Client: How can a small helical binder hold on to a surface that mixes hydrophobic side chains, charged groups and exposed loop backbone? The target is a NUDIX domain-containing protein from Clostridium, and the design is a 70-residue minibinder.

Target: MAKRRSKEVRVLSKLRARAIIPYEECILLIHRIREEQGAKLDYYVFPGGGVEDGENEEQCVIREVYEELGIDIKVCREIYRLRNNGEVEIFFLAEYIGGEIGTGNGAEFLCKDNGVYIPTIVPINKLKDIPLIDVVRDTLVSDLYRYKRFDCIKKREL

Starting binder: NKEKVEKALETIKLIFSIYKDDEEKFAETLVEALENLPVFRIALSEFMKELAEVFKKDPKKAYKILKKLQ

Here is the predicted structure of the unmutated complex.
């Protein structure tokens, strides 16, 4: 149907889906540690990834969380949407409903680019102290202070 | 399951390689992995043996790192 101009793989995916997963007084993140040309990269990401053909955003985040953390989630609702340079990243509030954290089959033990993915449980009061995508992190911290509970956070475009 | 244990050992070696000059960061990262990746607990005894061999020429560094894990 559509004749695309795509000559490069990176043109094929414009949509990512991430999960914000409360766990006690913490949230579930992925600690990424890798080395790139002698530089140490040490940062955190929300579990998730690129939406693939044949799935919607909710199916994507459920699949990615299972792969990365080994857990089952219930997607509650979108709370943040980040648009940057033609890419859209959707952040879903999600509920942990089953599985054992850390039993995923993704790249958590090995990375193709000389790095590791470590599932991690981060206290909410420590979020401001870690390298995590700052606009989303800071908005989430502010929203939790204002609204007190995850289920009370109002949807925002970022 | 034996393959997952071997991958856990490879991951520990990679973490060590990345943080070979930062004993505290290596120890913190290893503790995080032990707490959040069940297969790492199974591989711990093999890791300790491998670590001792790697640190044989720098026993002071190995001892300091090991104490932090307790």
């Amino acid at each position: 149907m559509a004749k695309r101009r795509s000559k490069e793989v990176r043109v094929l995916s414009k949509l990512r889906a991430r999960a914000i997963i409360p766990y006690e007084e913490c949230i579930l993140l992925i600690h990424r540690i890798r080395e790139e040309q002698g530089a140490k990269l040490d940062y955190y990401v929300f579990p998730g990834g690129g939406v693939e053909d044949g799935e919607n955003e909710e199916q994507c985040v459920i699949r990615e969380v299972y792969e990365e953390l080994g857990i089952d989630i219930k997607v509650c609702r979108e709370i943040y949407r980040l648009r940057n340079n033609g890419e859209v990243e959707i952040f879903f509030l999600a509920e942990y409903i089953g599985g054992e954290i850390g039993t995923g089959n993704g790249a958590e033990f090995l990375c193709k680019d000389n790095g590791v993915y470590i599932p991690t449980i981060v206290p909410i009061n420590k979020l401001k102290d870690i390298p995590l995508i700052d606009v989303v992190r800071d908005t989430l911290v502010s929203d939790l202070y204002r609204y007190k509970r995850f289920d009370c956070i109002k949807k925002r475009e970022l | 399951n034996k393959e997952k244990v071997e991958k856990a050992l490879e991951t520990i070696k990679l973490i060590f390689s990345i943080y070979k000059d930062d004993e505290e960061k290596f120890a913190e990262t290893l503790v995080e992995a032990l707490e959040n990746l069940p297969v790492f607990r199974i591989a711990l005894s093999e890791f300790m043996k491998e670590l001792a061999e790697v640190f044989k020429k720098d026993p002071k560094k190995a001892y300091k790192i090991l104490k932090k894990l307790q």

Consultant: It has to cover the greasy patches while giving buried polar groups a partner. At the start, its first helix lies against target F109, L110, V116 and I33, its second meets H31 and I118 through T120, and its third touches G102 and F109. All structures and effects of replacements here are computed, not measured. Each variant is compared with the best design so far, the reference.

Client: Is binding to the target enhanced by the E32W variant?

Consultant: No, it is predicted to be diminished. Binder E32, in helix 2, hydrogen-bonds to target H31 and T120. Tryptophan yields no reliable bound structure, perhaps because its bulky ring is a poor substitute for a carboxylate there.

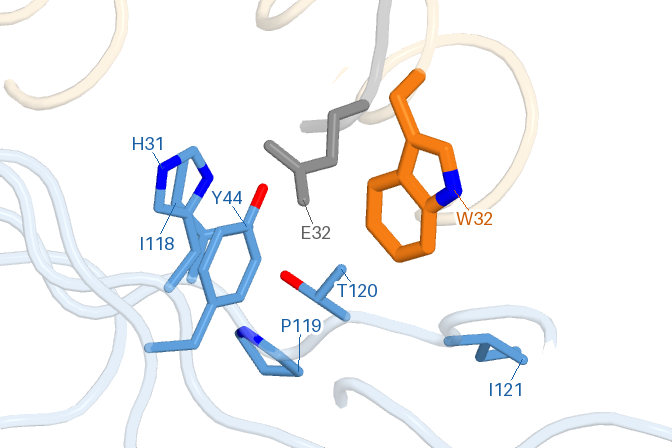
E32W near target H31 and T120, with the old side chain gray, the new one orange and target residues blue. Only one of the repeated predictions is pictured each time, with dashes for its possible hydrogen bonds; the description keeps to bonds found in a majority of the models.

Client: Tell me whether E32K affects how the binder binds the target.

Consultant: It seems to: predicted binding weakens, and the binder's placement becomes uncertain. Lysine reverses the charge and cannot accept hydrogen bonds, which may suit target H31 and T120 poorly.

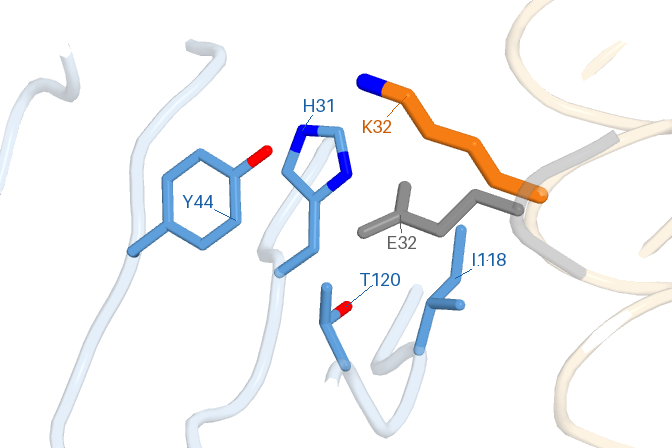
E32K beside target H31, Y44, I118 and T120.

Client: Does K7E/F40K reduce the binder's affinity for the target?

Consultant: Yes, it reduces the computed affinity. Binder K7 rests against target L110, and binder F40 against target F109. The variant has no dependable pose. Trading an aromatic contact for a charge could be costly, but either replacement may be responsible.

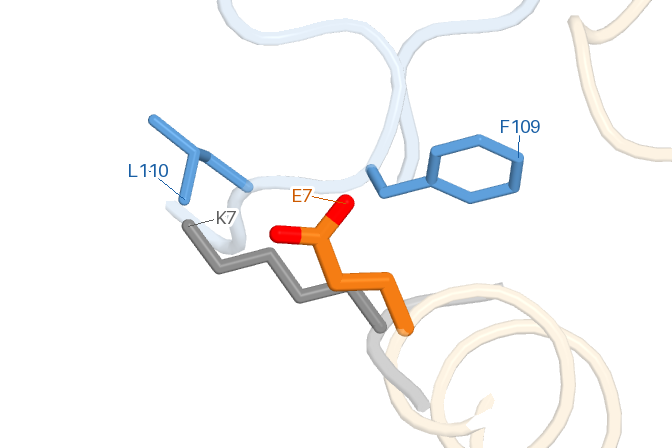
K7E with target F109 and L110.

Client: Would P38V tighten or loosen the grip on the target?

Consultant: Neither, likely, according to the prediction. Proline in helix 3 touches target G102. Valine, which has the backbone NH that proline lacks, adds a backbone hydrogen bond with G102 and reaches target T103. Contacts lost by binder I15 and L37 may offset this, and proline stays.

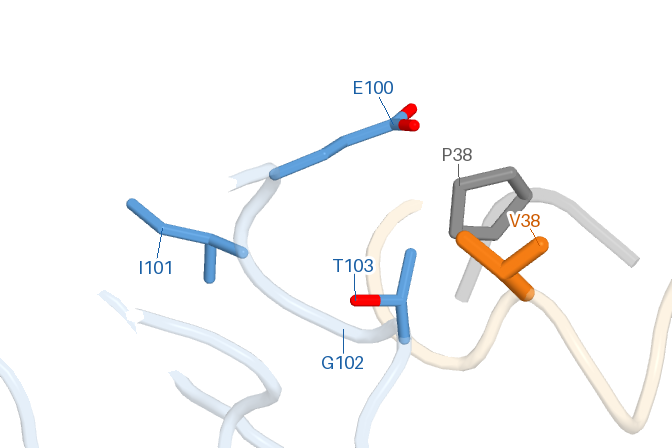
P38V next to target G102 and T103.

Client: Is binding enhanced by L14I/F40R?

Consultant: No, modelled binding is diminished, with no clear docking arrangement. Isoleucine branches closer to the backbone where L14 meets target G115 and V116, while arginine brings charge where F40 meets target F109. Their effects cannot be separated.

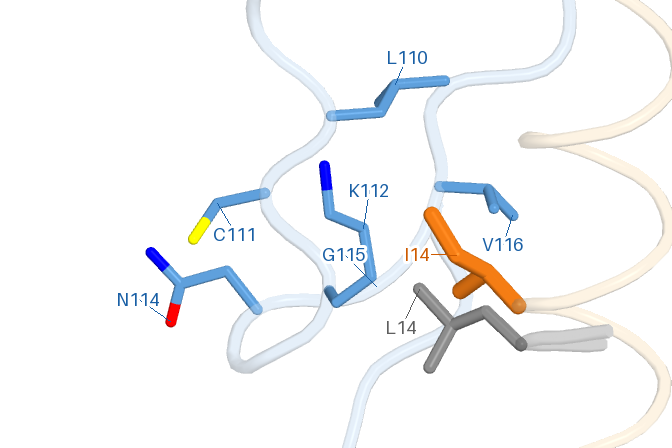
L14I near target G115 and V116.

Client: Tell me whether P38I affects binding.

Consultant: It seems to: binding is expected to weaken. The contact with target G102 gives way to an uncertain pose. Since valine is tolerated, isoleucine's extra carbon may exceed the available room.

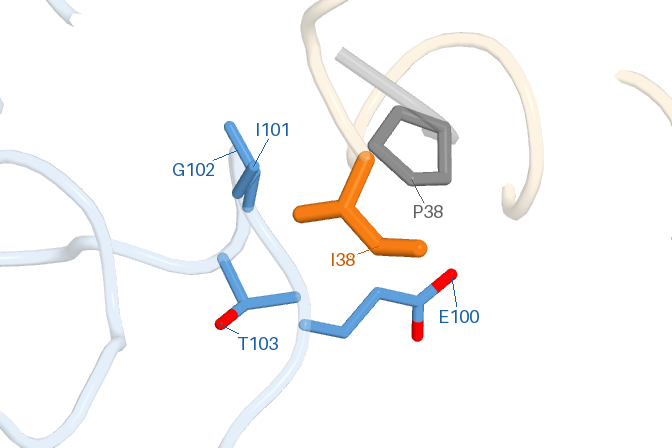
P38I beside target E100 through T103.

Client: Does T11V reduce affinity?

Consultant: Yes, the predicted affinity falls. Binder T11, in helix 1, hydrogen-bonds to the backbone of target F109 and touches target V116. Valine swaps the hydroxyl for a methyl and gives no trustworthy complex, suggesting that polarity helps here.

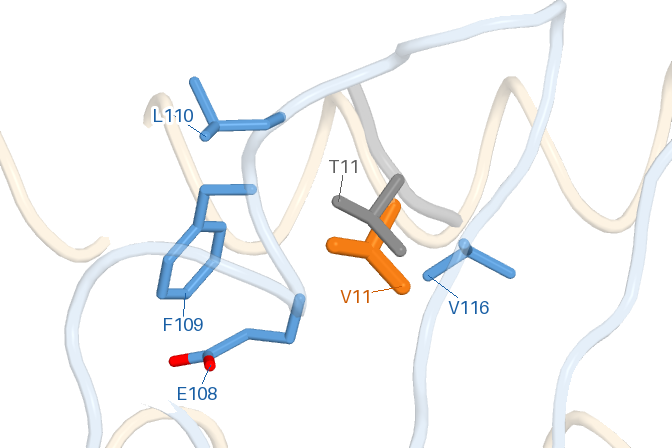
T11V with target F109 and V116.

Client: Would T11N tighten or loosen the grip?

Consultant: Probably neither, as modelled. Asparagine still touches target V116, although contacts with target F109 disappear, including the hydrogen bond. That particular bond therefore seems dispensable when the side chain remains small and polar. The starting design is still the reference.

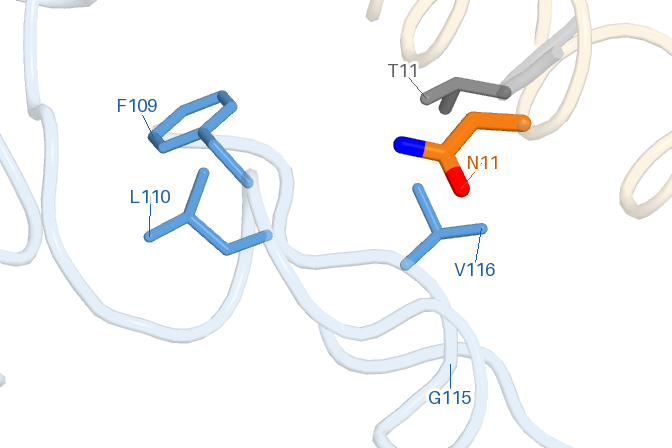
T11N near target F109, G115 and V116.

Client: Does A8L/T11E enhance binding?

Consultant: No, computed binding is diminished, and no convincing pose emerges. Binder A8 only grazes target F109, while T11 bonds to its backbone. Added bulk, added charge or both could disturb that loop.

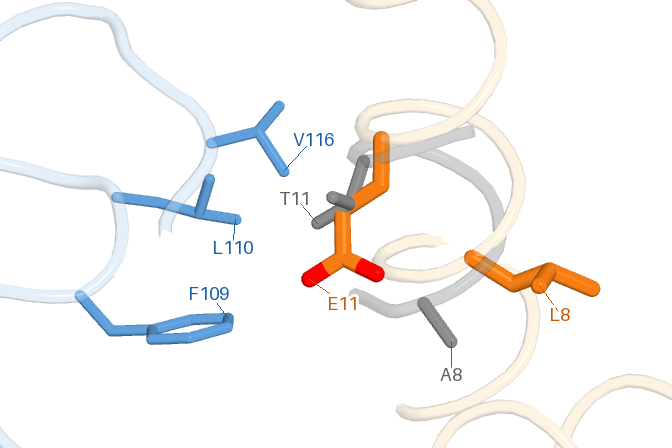
A8L/T11E beside target F109, L110 and V116.

Client: Tell me whether E35D in the binder affects binding.

Consultant: It seems to: predicted binding improves. Neither side chain at this helix 2 position keeps a target contact, so the effect of shortening it is presumably indirect. Binder K7 gains target A107, while binder L37 and V39 leave target F109, which does not clearly explain the gain. E35D joins the reference.

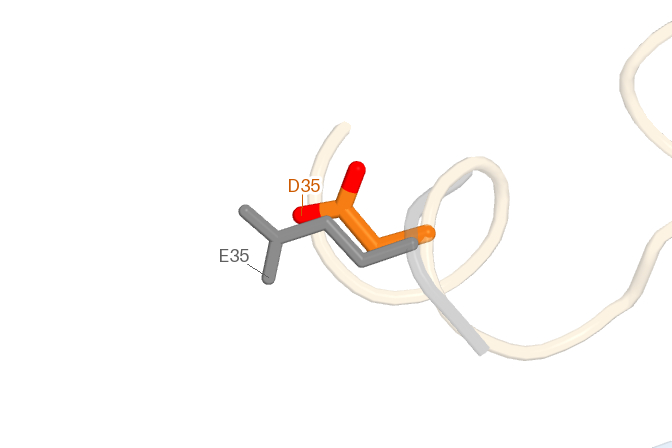
Binder E35D, with no target residue near enough to draw.

Client: Does K4L reduce affinity?

Consultant: No, it raises the expected affinity. Lysine at this helix 1 position has no lasting partner, whereas leucine lies against target F109, plausibly shielding the ring from water. Binder K7 gains a hydrogen bond to the target C111 backbone, binder E32 switches its bond from target T120 to Y44, and binder N36 loses its bond to target P119. The reference becomes K4L/E35D.

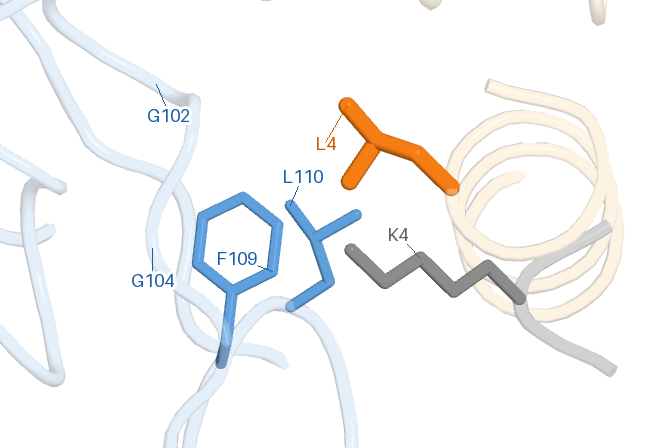
K4L with target F109 and L110.

Client: Would T11S/I18L tighten or loosen the grip?

Consultant: Loosen it greatly, by prediction. Serine preserves the contact with target V116. At binder position 18, leucine gives up target I33, reaches target E35 and makes a backbone hydrogen bond to target K40. Losing hydrophobic cover on I33 may matter, but neither replacement is isolated.

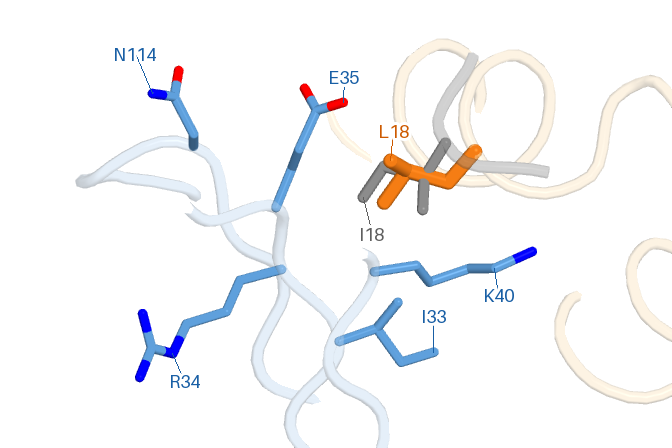
I18L near target I33, R34, E35 and K40.

Client: Is binding enhanced by A8S/L37H?

Consultant: No, it is predicted to be sharply diminished. Binder position 8 still only brushes target L110. Histidine in the binder's loop keeps leucine's contacts with target G102 and P119 and adds a hydrogen bond to the G102 backbone. Burying a polar ring may cost more than that bond repays, though serine could contribute.

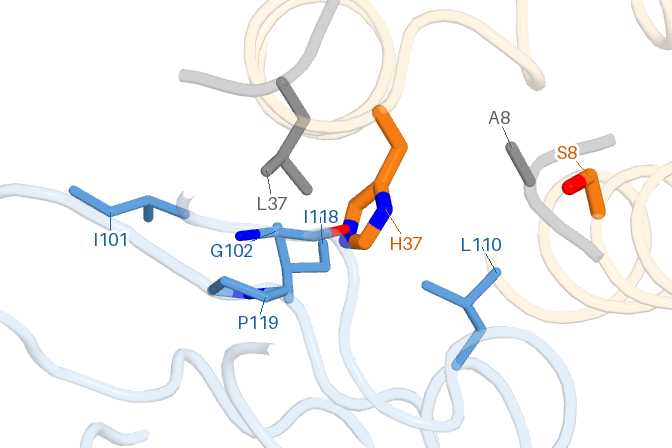
A8S/L37H with target G102, L110 and P119.

Client: Tell me whether L51V affects binding.

Consultant: It seems to: modelled binding weakens greatly. Neither residue in helix 4 holds a target contact, yet binder F40 loses target L110 while binder E32 and N36 gain contacts. The smaller, branched valine may alter the binder's own packing.

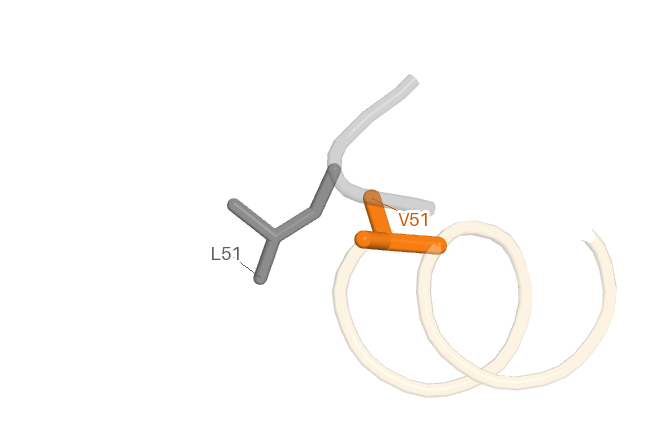
L51V, with the old binder overlaid on the new pose and no target residue close enough to draw.

Client: Does I42E reduce affinity?

Consultant: Yes, it reduces the predicted affinity. This helix 3 position has no stable target partner before or after. Elsewhere, binder K7, I15 and I18 lose contacts, and binder K20 approaches target K40, where like charges may repel.

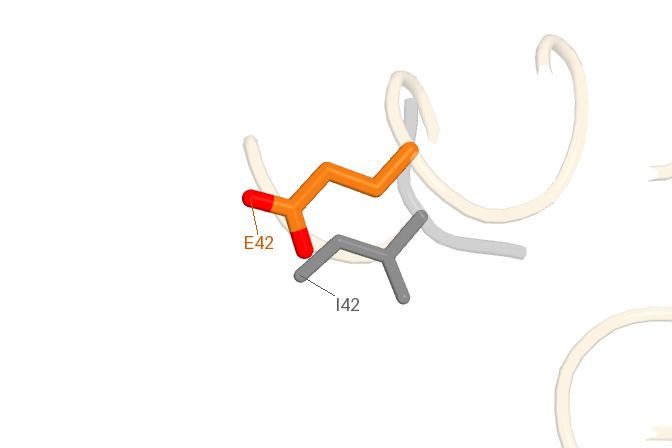
I42E, with the old binder superimposed on the new pose and no target residue within drawing range.

Client: Would T11M tighten or loosen the grip?

Consultant: Loosen it considerably, as computed. Threonine in this reference touches only target V116, whereas methionine also reaches L110, C111 and I118. Hydrogen bonds from helix 2 rearrange too. More contact need not mean a better fit, and a long nonpolar chain may crowd this spot.

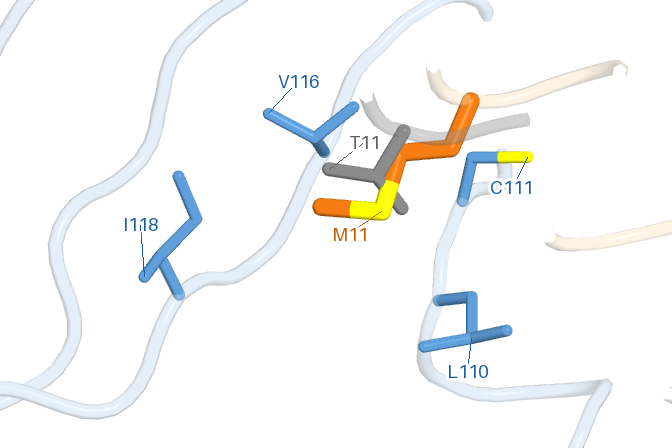
T11M among target L110, C111, V116 and I118.

Client: Is binding enhanced by I42E/M48D?

Consultant: Yes, it is predicted to be enhanced. Neither position steadily touches the target, but helix 1 trades contacts: T11 gains target L110, I15 moves from target V116 to I33, and S17 hydrogen-bonds to target E35, while K7 and L14 lose contacts. Since I42E alone hurts, the loop replacement M48D appears to make the difference, although its effect alone is unknown. Both enter the reference.

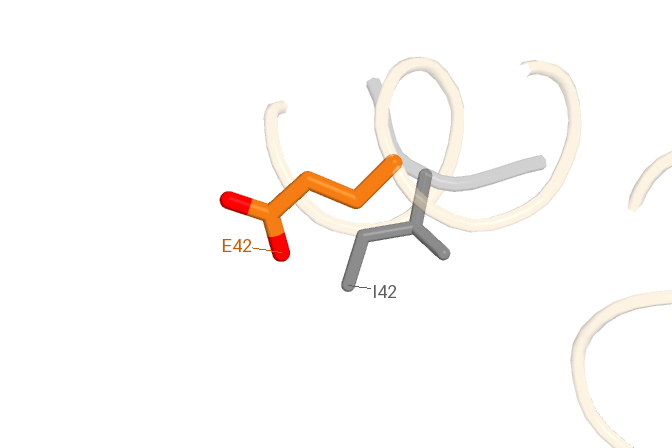
I42E, with the old binder laid over the new pose and no target residue near enough to show.

Client: Tell me whether E32Y affects binding.

Consultant: It seems to: computed binding weakens. Tyrosine retains the hydrogen bonds to target H31 and T120, so glutamate's charge or smaller size may matter too. Helix 1 contacts also shift, with K7 and T11 leaving target L110.

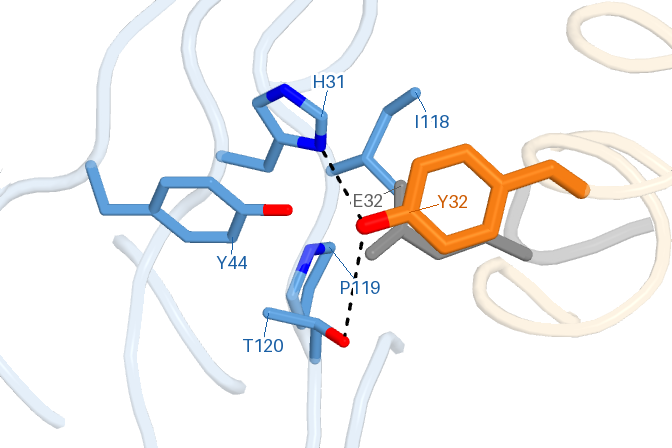
E32Y beside target H31, I118 and T120.

Client: Does E32Y/L37V reduce affinity?

Consultant: Yes, predicted affinity drops steeply. Tyrosine again keeps its hydrogen bonds, but valine touches target G102 and F109 where leucine meets I118 and P119. The loss exceeds that of E32Y alone, suggesting that leucine's reach is useful.

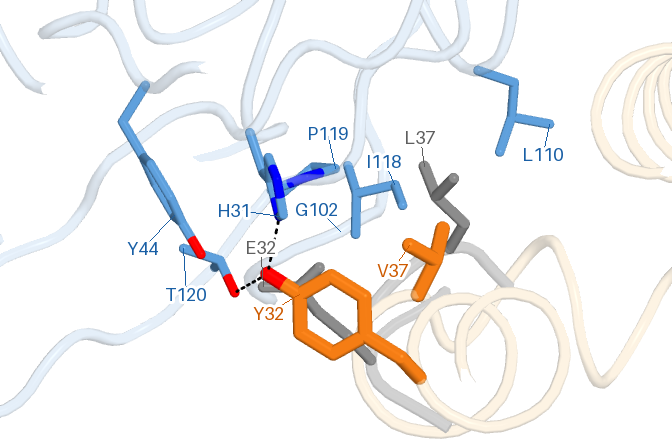
E32Y/L37V with target H31, G102, I118, P119 and T120.

Client: Which design comes out best overall?

Consultant: K4L/E35D/I42E/M48D, which is predicted to bind far better than the start and has a confidently modelled interface.

Final binder: NKELVEKALETIKLIFSIYKDDEEKFAETLVEALDNLPVFREALSEFDKELAEVFKKDPKKAYKILKKLQ

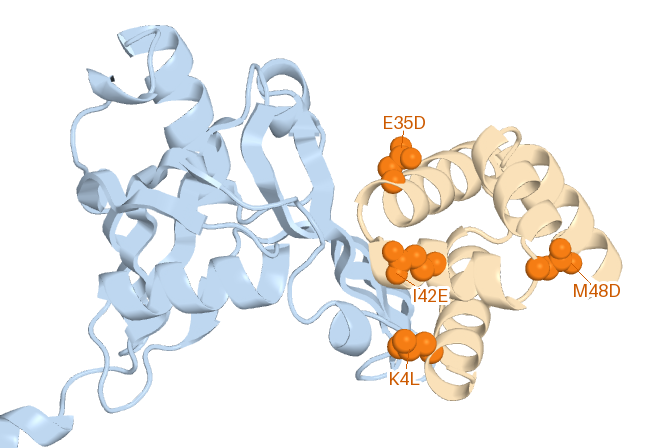
The final complex, with the target pale blue, the binder pale orange and side chains that differ from the start as orange spheres.

Client: What does this target want from a binder?

Consultant: The predictions favor hydrophobic contact supported by well-placed polar groups. In helix 1, binder L4 meets target A107, L14 covers target G115 and V116, and I15 and I18 lie against target I33 and K40. Binder L37 covers target I118 and P119, while binder V39 and F40 meet target L110.

For polar contacts, they favor glutamate at binder position 32, facing target H31 and T120, and a compact, neutral polar residue such as threonine at 11. Binder S17, Y19 and N36 add hydrogen bonds to target E35, D42 and the P119 backbone, though no variant tests them. Away from the interface, they favor aspartate at 35 and the pairing of E42 with D48.

They disfavor aromatic or positive residues at 32, nonpolar ones at 11, isoleucine at 38 and valine at 51. Replacing L37 or putting a positive charge at 40 also looks risky, although that evidence comes only from paired replacements.